A tryptophan on a loop of the target, with a proline just before it, was the landmark of this binding site. Its broad indole ring offered both a nonpolar face to rest against and an NH group to hydrogen-bond with. The target was a cell wall hydrolase SleB domain-containing protein from Acetobacteraceae, possibly just one domain of it, and the binder was a 73-residue minibinder.

Target sequence: MIPASWMSDPVQVGARTAWGEARGEGSNGMAAVLCVGRNRAIRPAWWGHDLCSVFLHPWQFSCWNAADVNLPKLLTVTDMDAQFREATALAQALVGGHLTDMTKGADHYYDTRSPRPAWASSQFYCCTIGHHAFYRVGPFGEG

Starting binder: MTPEEVARFREVFRRYLLKYNPHNAGIADAMTDEELEILYESLREVRPDFSIEETAEFFARFGPLPGPDPLNR

Computed backbone of the complex, before any changes:
Amino acid sequence: MIPASWMSDPVQVGARTAWGEARGEGSNGMAAVLCVGRNRAIRPAWWGHDLCSVFLHPWQFSCWNAADVNLPKLLTVTDMDAQFREATALAQALVGGHLTDMTKGADHYYDTRSPRPAWASSQFYCCTIGHHAFYRVGPFGEG
Amino acid sequence: MTPEEVARFREVFRRYLLKYNPHNAGIADAMTDEELEILYESLREVRPDFSIEETAEFFARFGPLPGPDPLNR
């Protein structure tokens, strides 16, 4: 169960999203996920209007899905975990305005070990970091 | 949304997922009614003119898909 206090805590939600989505992709991978969240939040649309609503939007960041094996882990991880300490520092940098966007404005990504999604057109491609390929699709496919 | 509208949205979303992103069509059945309502209503803020069918097609094309199995984390 997501604590009610997290719904207004972008560092808390951001850190757990980055850790849950990308702890295996290194510091740059976690930072890129955070940047996607911010890129959505600064261009509000169906995907949310602030960092918390963006990261917690149903089925957008899959680590929050009820059946995802990472969900119990991300709900309980603490600062005893070195990767979570790093995710927290990156989320703090994001919220503080000190995290440079290395994704070139991406608002979507997928794990390249899975089938390519319909929205992942080459015209939208931004970069690949670890196993995640990043795209700026736009809220309606307009780039 | 009424329960009938949620069921319609799920059915049409499944059909459009099979068309556009068939490897992830299971998303339509895995989402709860509450999750589907939130998803549906999120687009209505900006496109209140969309039908249930148009909304379902939109998310089947442009919604992020779950990545590979969570074991890749």
């Amino acid at each position: 169960m997501i604590p009610a206090s997290w719904m207004s805590d972008p560092v808390q939600v951001g850190a757990r999203t980055a850790w849950g989505e990308a702890r295996g992709e290194g510091s740059n991978g976690m930072a890129a996920v955070l940047c996607v969240g911010r890129n959505r939040a600064i261009r509000p649309a169906w995907w949310g209007h602030d960092l918390c609503s963006v990261f917690l939007h149903p089925w957008q960041f899959s680590c929050w899905n009820a059946a995802d094996v990472n969900l119990p882990k991300l709900l309980t991880v603490t600062d005893m975990d070195a990767q979570f300490r790093e995710a927290t520092a990156l989320a703090q940098a994001l919220v503080g305005g000190h995290l440079t966007d290395m994704t070139k404005g991406a608002d979507h990504y997928y794990d390249t070990r899975s089938p390519r999604p319909a929205w992942a057109s080459s015209q939208f491609y931004c970069c690949t970091i670890g196993h995640h390929a990043f795209y700026r699709v736009g809220p309606f496919g307009e780039g | 949304m009424t329960p009938e509208e949620v069921a319609r949205f799920r059915e049409v979303f499944r059909r459009y997922l099979l068309k556009y992103n068939p490897h992830n069509a299971g998303i339509a059945d895995a989402m709860t009614d509450e999750e589907l309502e939130i998803l549906y209503e999120s687009l209505r803020e900006v496109r209140p003119d969309f039908s249930i069918e148009e909304t379902a097609e939109f998310f089947a094309r442009f919604g992020p898909l779950p990545g590979p199995d969570p074991l890749n984390r």

All structures and effects described here came from computation, and none was measured in the laboratory.

That tryptophan was the target's Trp59. At the start, the binder's second and third helices met Trp59 and Pro58, its third and fourth helices covered the target's Trp46 and Phe140, and its tail ran toward the target's Glu21. Each variant combined several swaps in the binder and was compared with the baseline, the best design up to that point.

The first variant combined I27V, L43I, P64G and P66R. The binder's Ile27 had rested on the target's Trp59, and Leu43 on Trp46 and Phe140. In the tail, Pro64 had only grazed the target and Pro66 had no steady partner. These swaps were predicted to strengthen binding, and all joined the baseline. Val27 kept Trp59, Ile43 kept only Trp46, and Arg66 formed a salt bridge with the target's Glu21. That charge pair was a plausible gain, and removing the rigid prolines may have let the tail settle.

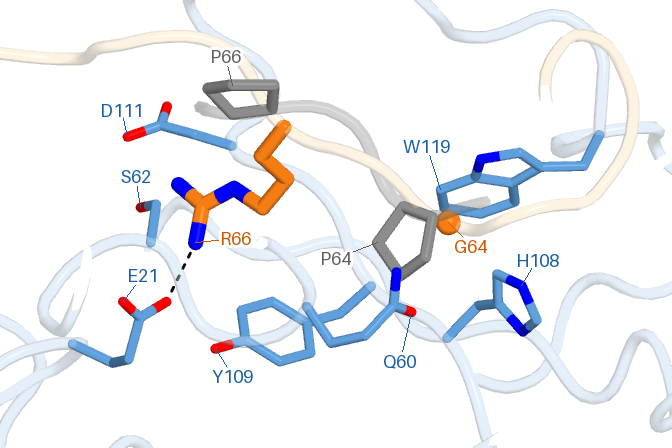
P66R and P64G near the target's Glu21, Gln60 and Tyr109, with old side chains gray, new ones orange and target residues blue. Throughout, dashed lines are the polar contacts of just the one model drawn; only those that persist from model to model count as bonds in the text.

R47I, G64L and L65Y came next. The binder's Arg47 had leaned on the target's Phe140, Gly64 had brushed Trp59, Gln60, His108 and Trp119, and Leu65 had lain against Trp59. Predicted binding weakened sharply. Ile47 kept Phe140, but Leu64 no longer reached His108 and Tyr65 only skimmed Trp59. The larger side chains may have suited this stretch of tail poorly.

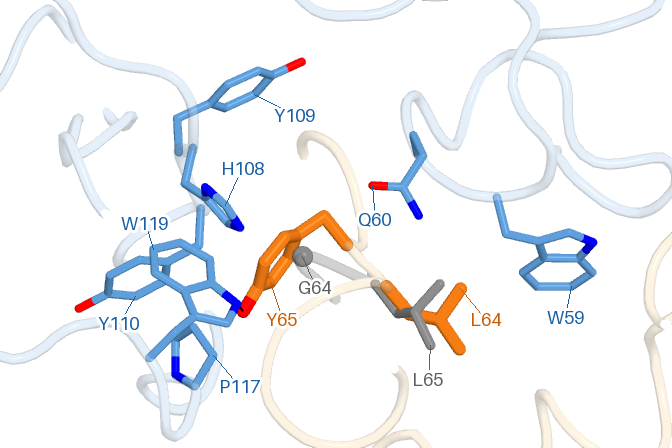
G64L and L65Y beside the target's Trp59, Gln60 and Trp119.

Another variant carried Y16A, N21D and L39I. The binder's Tyr16 had no stable contact, Asn21 had touched the target's Pro117 and hydrogen-bonded to the Ala118 backbone, and Leu39 had grazed His57. The set was predicted to strengthen binding and was carried forward. Ala16 and Asp21 made no steady contacts, while Ile39 settled on the target's Pro58. Elsewhere, the binder's Phe62 gained the target's Val137. Better nonpolar packing may have outweighed the lost hydrogen bond.

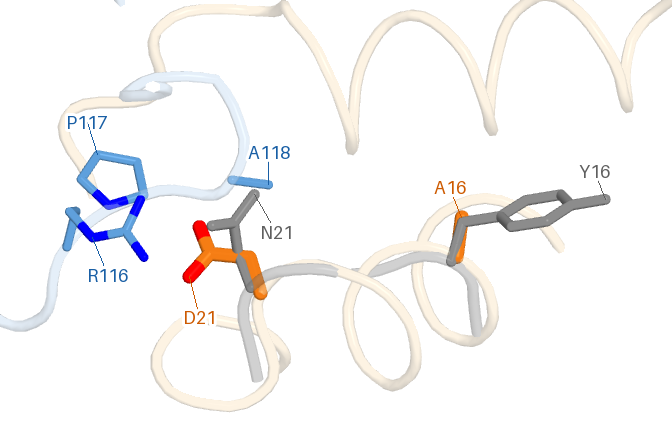
N21D and Y16A, with the target's Arg116, Pro117 and Ala118.

S42A, R47Y and R73H were then tried together. The binder's Ser42 had hydrogen-bonded to the backbone of the target's Trp46, Arg47 had touched Phe140, and Arg73 had a salt bridge with Glu21 and a hydrogen bond to Ser62. Weaker binding was predicted. Tyr47 kept Phe140, but Ala42 had no hydroxyl to offer, and His73 moved to the target's Gly24 and Arg113. The missing hydrogen bond and charge pair were both likely costs.

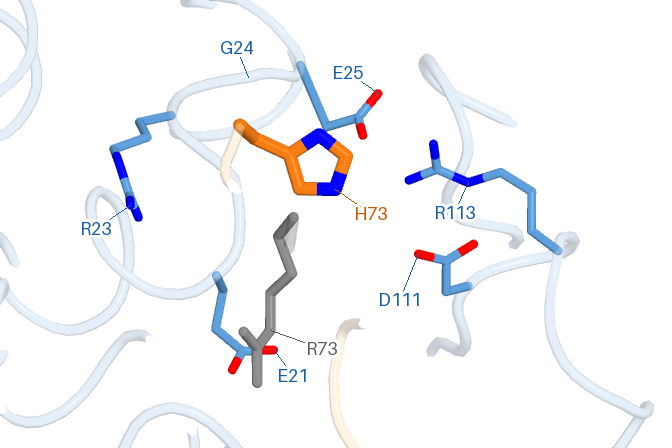
R73H near the target's Glu21, Gly24 and Arg113, with the old binder laid onto the new pose.

In R47D, F59M and F62Y, the binder gave up Arg47 on the target's Phe140, Phe59 on Trp46, and Phe62 against Val137 and Gly141. The variant was predicted to weaken binding greatly. Asp47 lost contact, though Met59 added Trp59 and Tyr62 added Phe140. The binder also shifted, and its Ala30 and Glu35 came away from the target's Trp59. The new contacts apparently could not make up for that rearrangement.

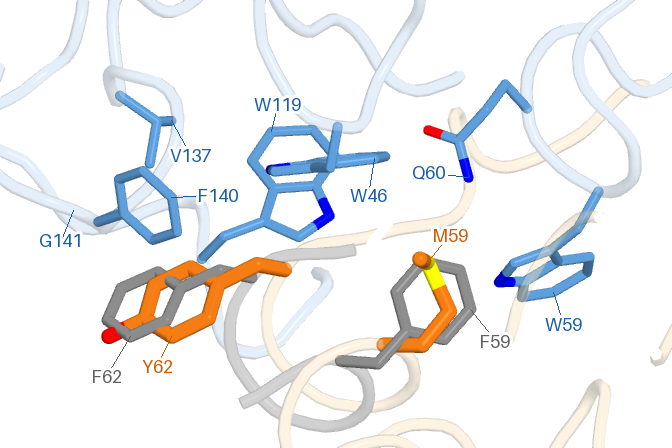
F62Y and F59M among the target's Trp46, Trp59, Val137 and Phe140.

The next swaps were H23L, E35V, I43L and G63M. The binder's His23 had touched the target's Pro115, and Ile43 had touched Trp46. Glu35 had lain along Pro58 and Trp59, hydrogen-bonding to the latter, while the Gly63 backbone had bonded to Gln60. A large loss of binding was predicted. Leu23 kept its partner and Leu43 regained Phe140, but Val35 and Met63 barely reached the target. Their hydrogen bonds vanished, along with that of the binder's Ser42, which probably mattered more than the added packing.

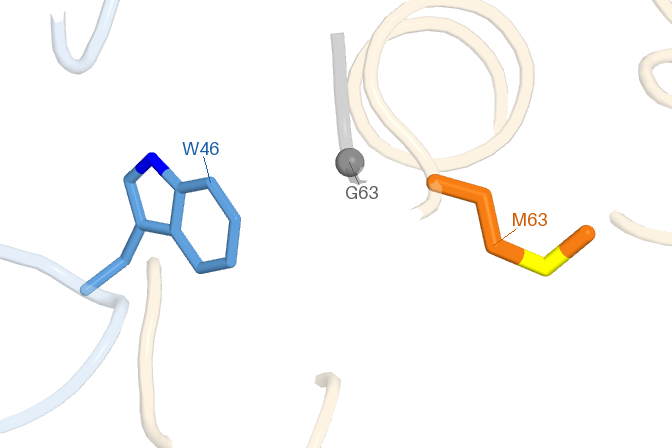
G63M, shown with the target's Trp46.

Y20E, I38K and G64P replaced the binder's Tyr20, which had grazed the target's Ala118, Ile38, which had sat on Pro58, and the lightly touching Gly64. This combination was predicted to weaken binding. Contacts at those positions changed little, but Pro64 missed the target's His108 and the binder's Arg66 stopped packing against Tyr109. Proline restricts the backbone and may have displaced the tail.

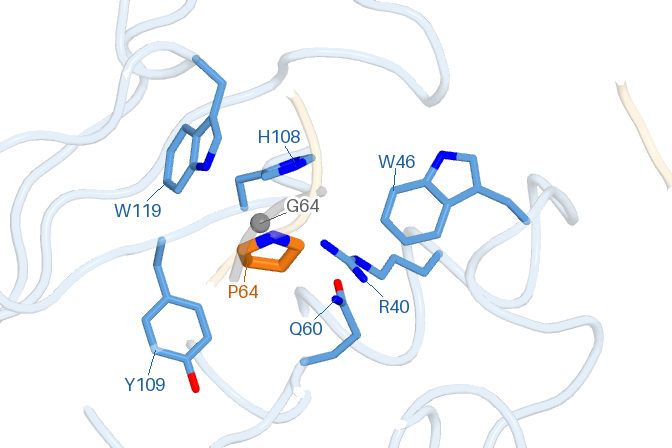
G64P near the target's Gln60, His108, Tyr109 and Trp119.

E35P, R61L, F62Y and G63F followed. The binder's Glu35 and Gly63 had hydrogen-bonded to the target's Trp59 and Gln60 respectively, Arg61 had brushed Trp119, and Phe62 had covered Val137 and Gly141. Binding was predicted to be much weaker. Tyr62 gained a hydrogen bond to the target's Phe140 backbone, and Phe63 reached Trp59 and Trp119, but the bonds to Trp59 and Gln60 were gone. Proline, with no backbone NH, may also have disturbed the third helix.

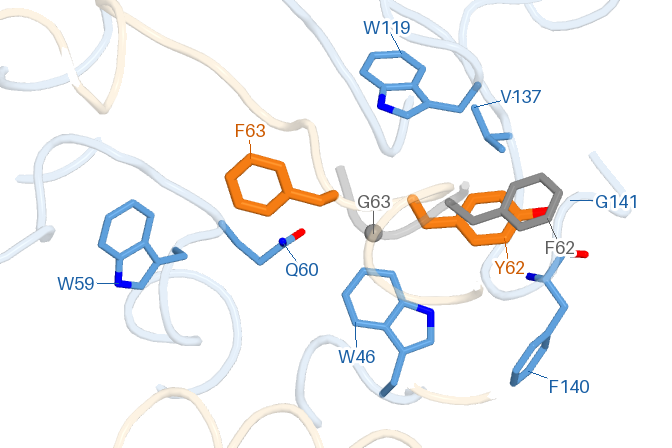
F62Y and G63F with the target's Trp59, Gln60, Trp119 and Phe140.

A30S, M31Q and R73P altered the binder's Ala30 and Met31, both against the target's Trp59, and Arg73, paired with Glu21. The prediction was for weaker binding. Ser30 and Gln31 largely withdrew from the indole, Pro73 lost the salt bridge, and the binder shifted so that its Phe13, Leu17 and Asn24 met Trp59 instead. Polar side chains were probably a poor cover for that ring.

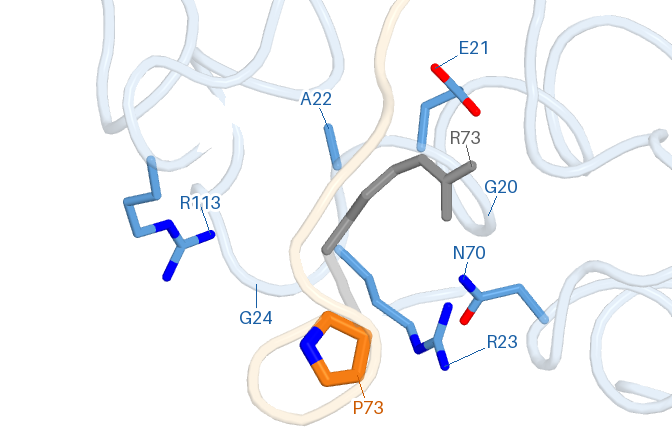
R73P near the target's Glu21, Arg23 and Asn70.

Next came F58L, R61P, L65N and R66E. The binder's Phe58 had spanned the target's Trp46 and Phe140, while Arg61 and Leu65 made only glancing contacts. Arg66 by now lay against Ser62, Tyr109 and Tyr110 and hydrogen-bonded to the Tyr109 backbone. The swaps were predicted to weaken binding substantially. Leu58 kept only Phe140, and Glu66 merely brushed its surroundings. A negative charge near the target's Glu21 was a likely penalty, as was a proline in the fourth helix.

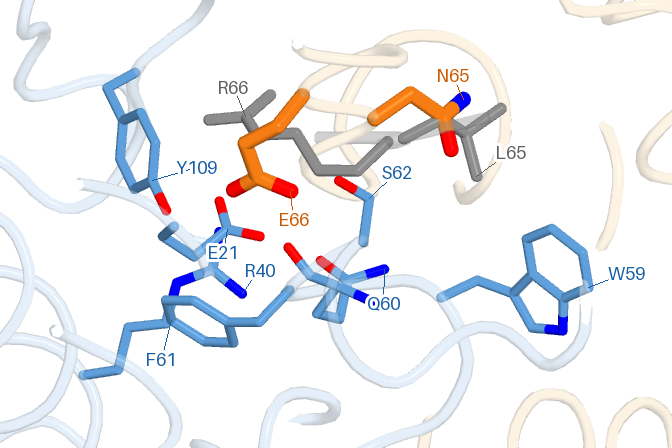
R66E and L65N around the target's Glu21, Trp59, Ser62 and Tyr109.

With I39D, F58M and D69N, the binder lost Ile39 on the target's Pro58, Phe58 on Trp46 and Phe140, and Asp69, which had no steady partner. Predicted binding weakened. Met58 kept both aromatic neighbors, Asn69 barely met the target, and Asp39 traded Pro58 for a hydrogen bond to His57. Putting a charge into a nonpolar patch may have cost more than that bond returned.

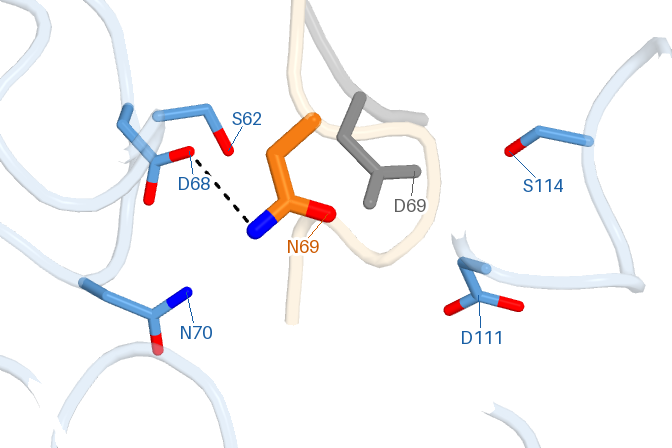
D69N near the target's Ser62, Asp68 and Asp111.

A30L, F58K and R66Q changed the binder's Ala30 on the target's Trp59, Phe58 on Trp46 and Phe140, and Arg66 beside Tyr109. Binding was predicted to stay about the same, so the baseline stood. Leu30 kept Trp59 and Lys58 kept only Phe140. Gln66 preserved the bond to the Tyr109 backbone and added backbone hydrogen bonds with the target's Gln60 and Ser62. A neutral donor thus seemed workable here, although gains and losses may have cancelled.

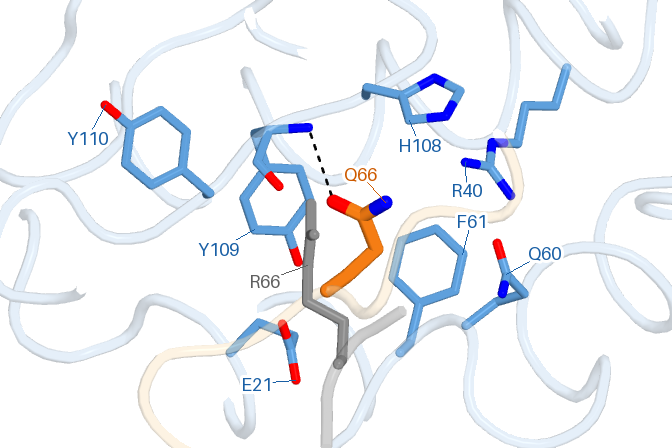
R66Q among the target's Glu21, Gln60, Phe61 and Tyr109.

The variant with S42Q, E45H and L65I replaced the binder's Ser42, bonded to the target's Trp46 backbone, along with Glu45 and Leu65, which had grazed His49 and Trp59 respectively. It was predicted to weaken binding. His45 made no steady contact and Ile65 remained peripheral. Gln42 bonded to the target's His57 instead, and the binder's Ile39 left Pro58. Glutamine was probably too long to do serine's job.

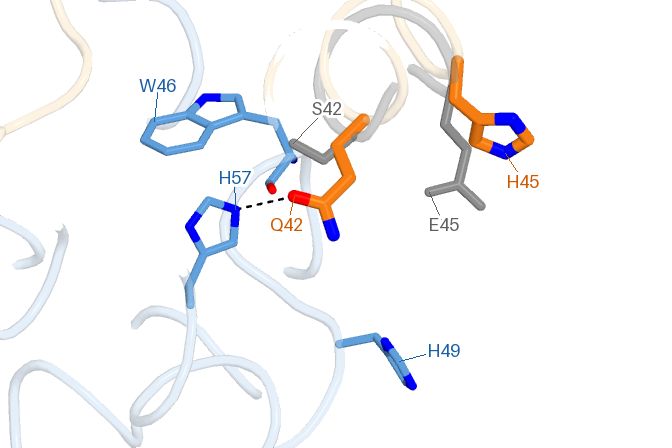
S42Q and E45H with the target's Trp46, His49 and His57.

E35W, R61I, G64L and G67V removed the binder's Glu35, hydrogen-bonded to the target's Trp59, and Arg61, Gly64 and Gly67, which had only light contacts. Far weaker binding was predicted. Trp35 still lay on Pro58 and Trp59, but without the hydrogen bond. The tail rearranged, with Leu64 bonding through its backbone to the target's Trp119 and Val67 losing contact. Bulk apparently replaced neither a polar partner nor glycine's flexibility.

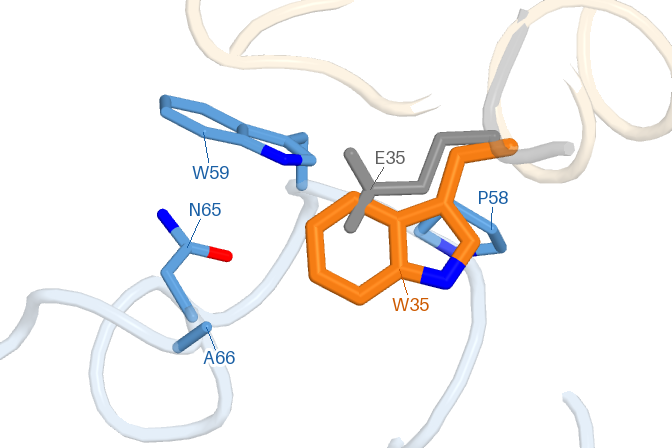
E35W beside the target's Pro58 and Trp59.

I43M, G63K and L71I were tested next. The binder's Ile43 had touched the target's Trp46, Gly63 had bonded to Gln60, and Leu71 had grazed Arg113. These changes were predicted to weaken binding. Met43 added Phe140 and Ile71 stayed marginal, but Lys63 moved its backbone bond to Trp119, and the binder's Phe62 lost its own to the target's His108. As before, a side chain at position 63 seemed to disturb the turn.

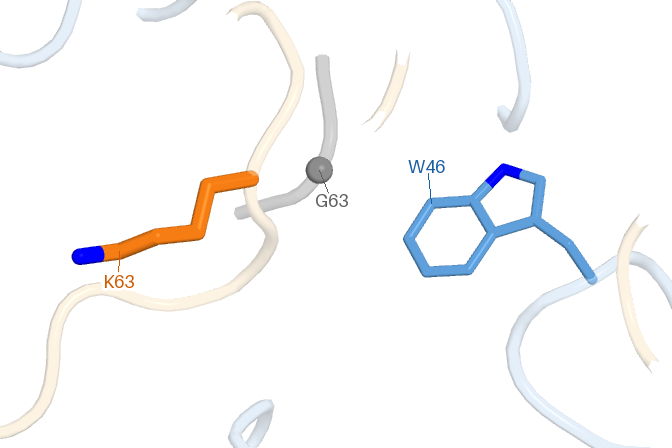
G63K, shown with the target's Trp46.

E35K, E45D and R73Y took three glutamate or arginine side chains from the binder: Glu35 on the target's Trp59, Glu45 near His49, and Arg73 on Glu21. Binding weakened in the prediction. Lys35 kept only Pro58, Asp45 had no steady partner, Tyr73 lost the salt bridge, and the binder shifted. Lysine cannot accept a hydrogen bond from an indole NH, which may have helped loosen the original pose.

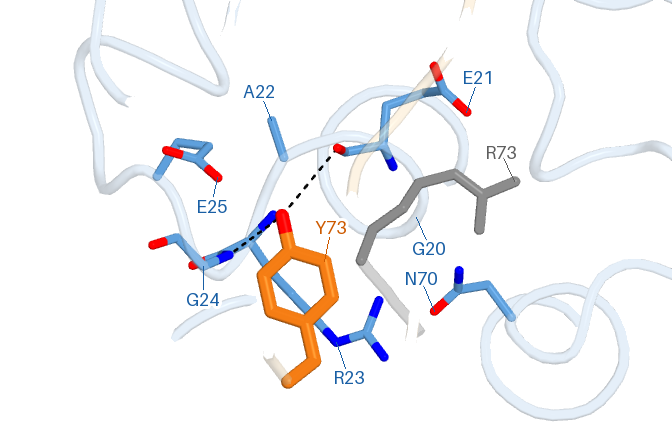
R73Y near the target's Glu21, Arg23 and Asn70, with the old binder laid onto the new pose.

N24L, E37A and R44K involved the binder's Asn24, Glu37 and Arg44, none of which had a steady target contact. The trio was predicted to strengthen binding and entered the baseline. The new side chains made no steady contacts either, but the binder's Asp21 now rested on the target's Pro117 and Ala118 and hydrogen-bonded to the Ala118 backbone. The effect was presumably indirect, and the contacts did not reveal which swap caused it.

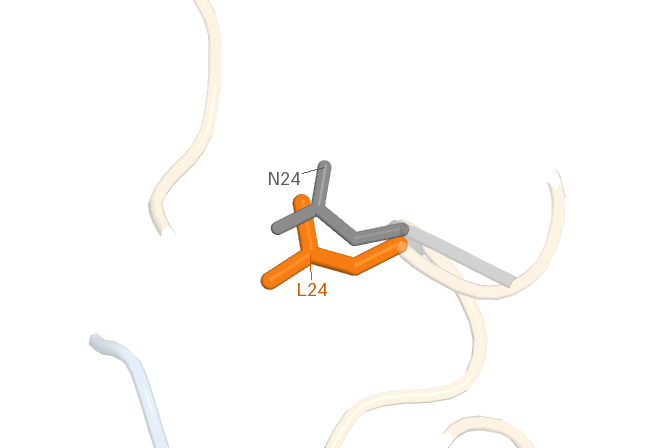
N24L, with no target residue close enough to be drawn.

E35D, P68Y and L71F followed. The binder's Glu35 had bonded to the target's Trp59, the Pro68 backbone had bonded to Ser114, and Leu71 had rested on Arg113. Predicted binding was essentially unchanged, and the swaps were not kept. Asp35 and Tyr68 preserved those hydrogen bonds, while Phe71 lost contact. A shorter carboxylate seemed able to serve Trp59 too.

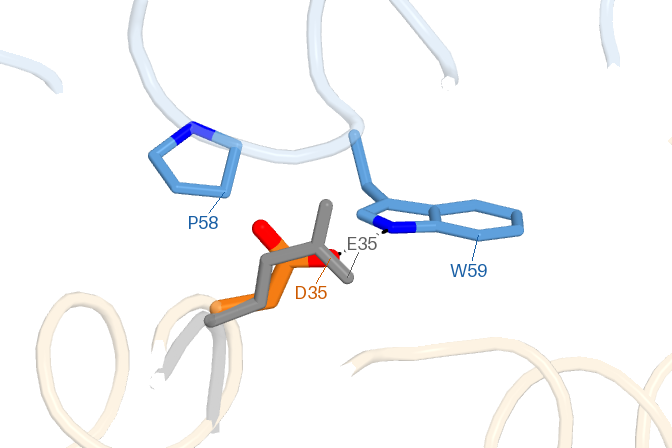
E35D beside the target's Pro58 and Trp59.

Another variant combined D21M, M31L and L65Y. The binder's Asp21 had bonded to the target's Ala118 backbone, Met31 had lain on Trp59, and the Leu65 backbone by now bonded to Trp119. The set was predicted to weaken binding. Met21 kept its packing without the hydrogen bond. Leu31 and Tyr65 both met Trp59, while the binder's Ala30 and Glu35 lost it, suggesting that the tyrosine may have crowded the indole.

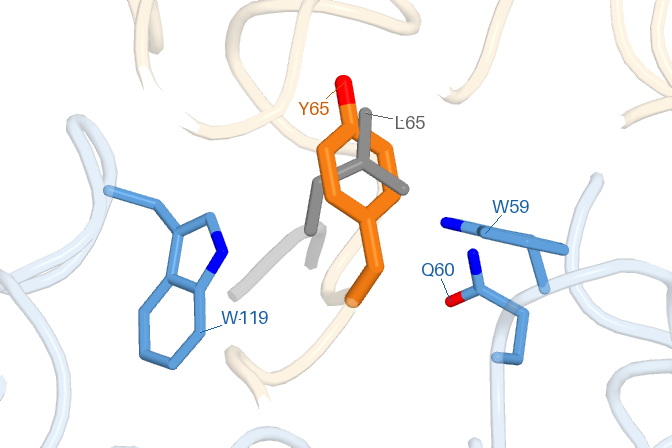
L65Y with the target's Trp59, Gln60 and Trp119.

The best design was therefore the baseline carrying I27V, L43I, P64G, P66R, Y16A, N21D, L39I, N24L, E37A and R44K. It was predicted to bind far more strongly than the starting binder, and its interface was modelled with confidence.

Final binder: MTPEEVARFREVFRRALLKYDPHLAGVADAMTDEELAIIYESIKEVRPDFSIEETAEFFARFGGLRGPDPLNR

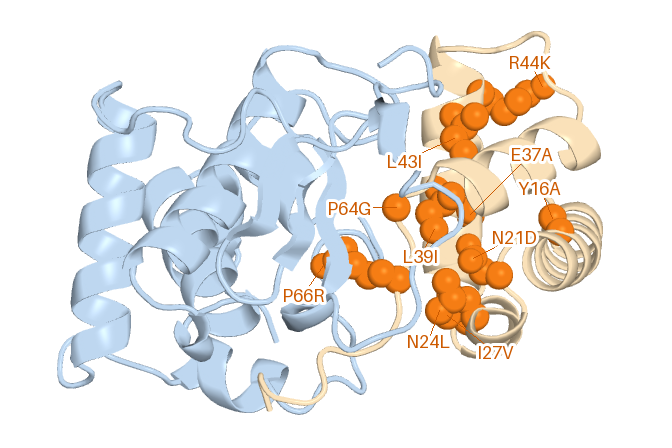
The final complex, with the target pale blue, the binder pale orange and side chains that differ from the start as orange spheres.

Because swaps always came in groups, the lessons for individual positions remained inferences. The predictions favored nonpolar cover for the target's Trp59 and Pro58, from the binder's Val27, Ala30, Met31, Ile38 and Ile39, with glutamate or aspartate at position 35 to hydrogen-bond to the indole. For the target's Trp46, Phe140 and Val137, they favored the binder's Ile43, Val46, Arg47 and phenylalanines at 58, 59 and 62, plus a small hydroxyl at 42 for the Trp46 backbone.

Along the tail, they favored glycines at 63 and 64 and a long hydrogen-bond donor at 66, arginine or perhaps glutamine, facing the target's Tyr109 and Glu21. In the final model, the binder's Arg66 held the salt bridge to Glu21, its Asp69 paired with Arg113 despite lying near the like-charged Asp111, and its Asp21 held the Ala118 backbone. Arg73 was no longer a listed anchor of that interface, although every variant replacing it had weaker predicted binding. The changes to avoid, by these predictions, were bulk or proline in place of the tail glycines, tyrosine at 62 or 65, a negative charge at 39 or 66, and any side chain at 35 that gave up the hydrogen bond to the target's Trp59.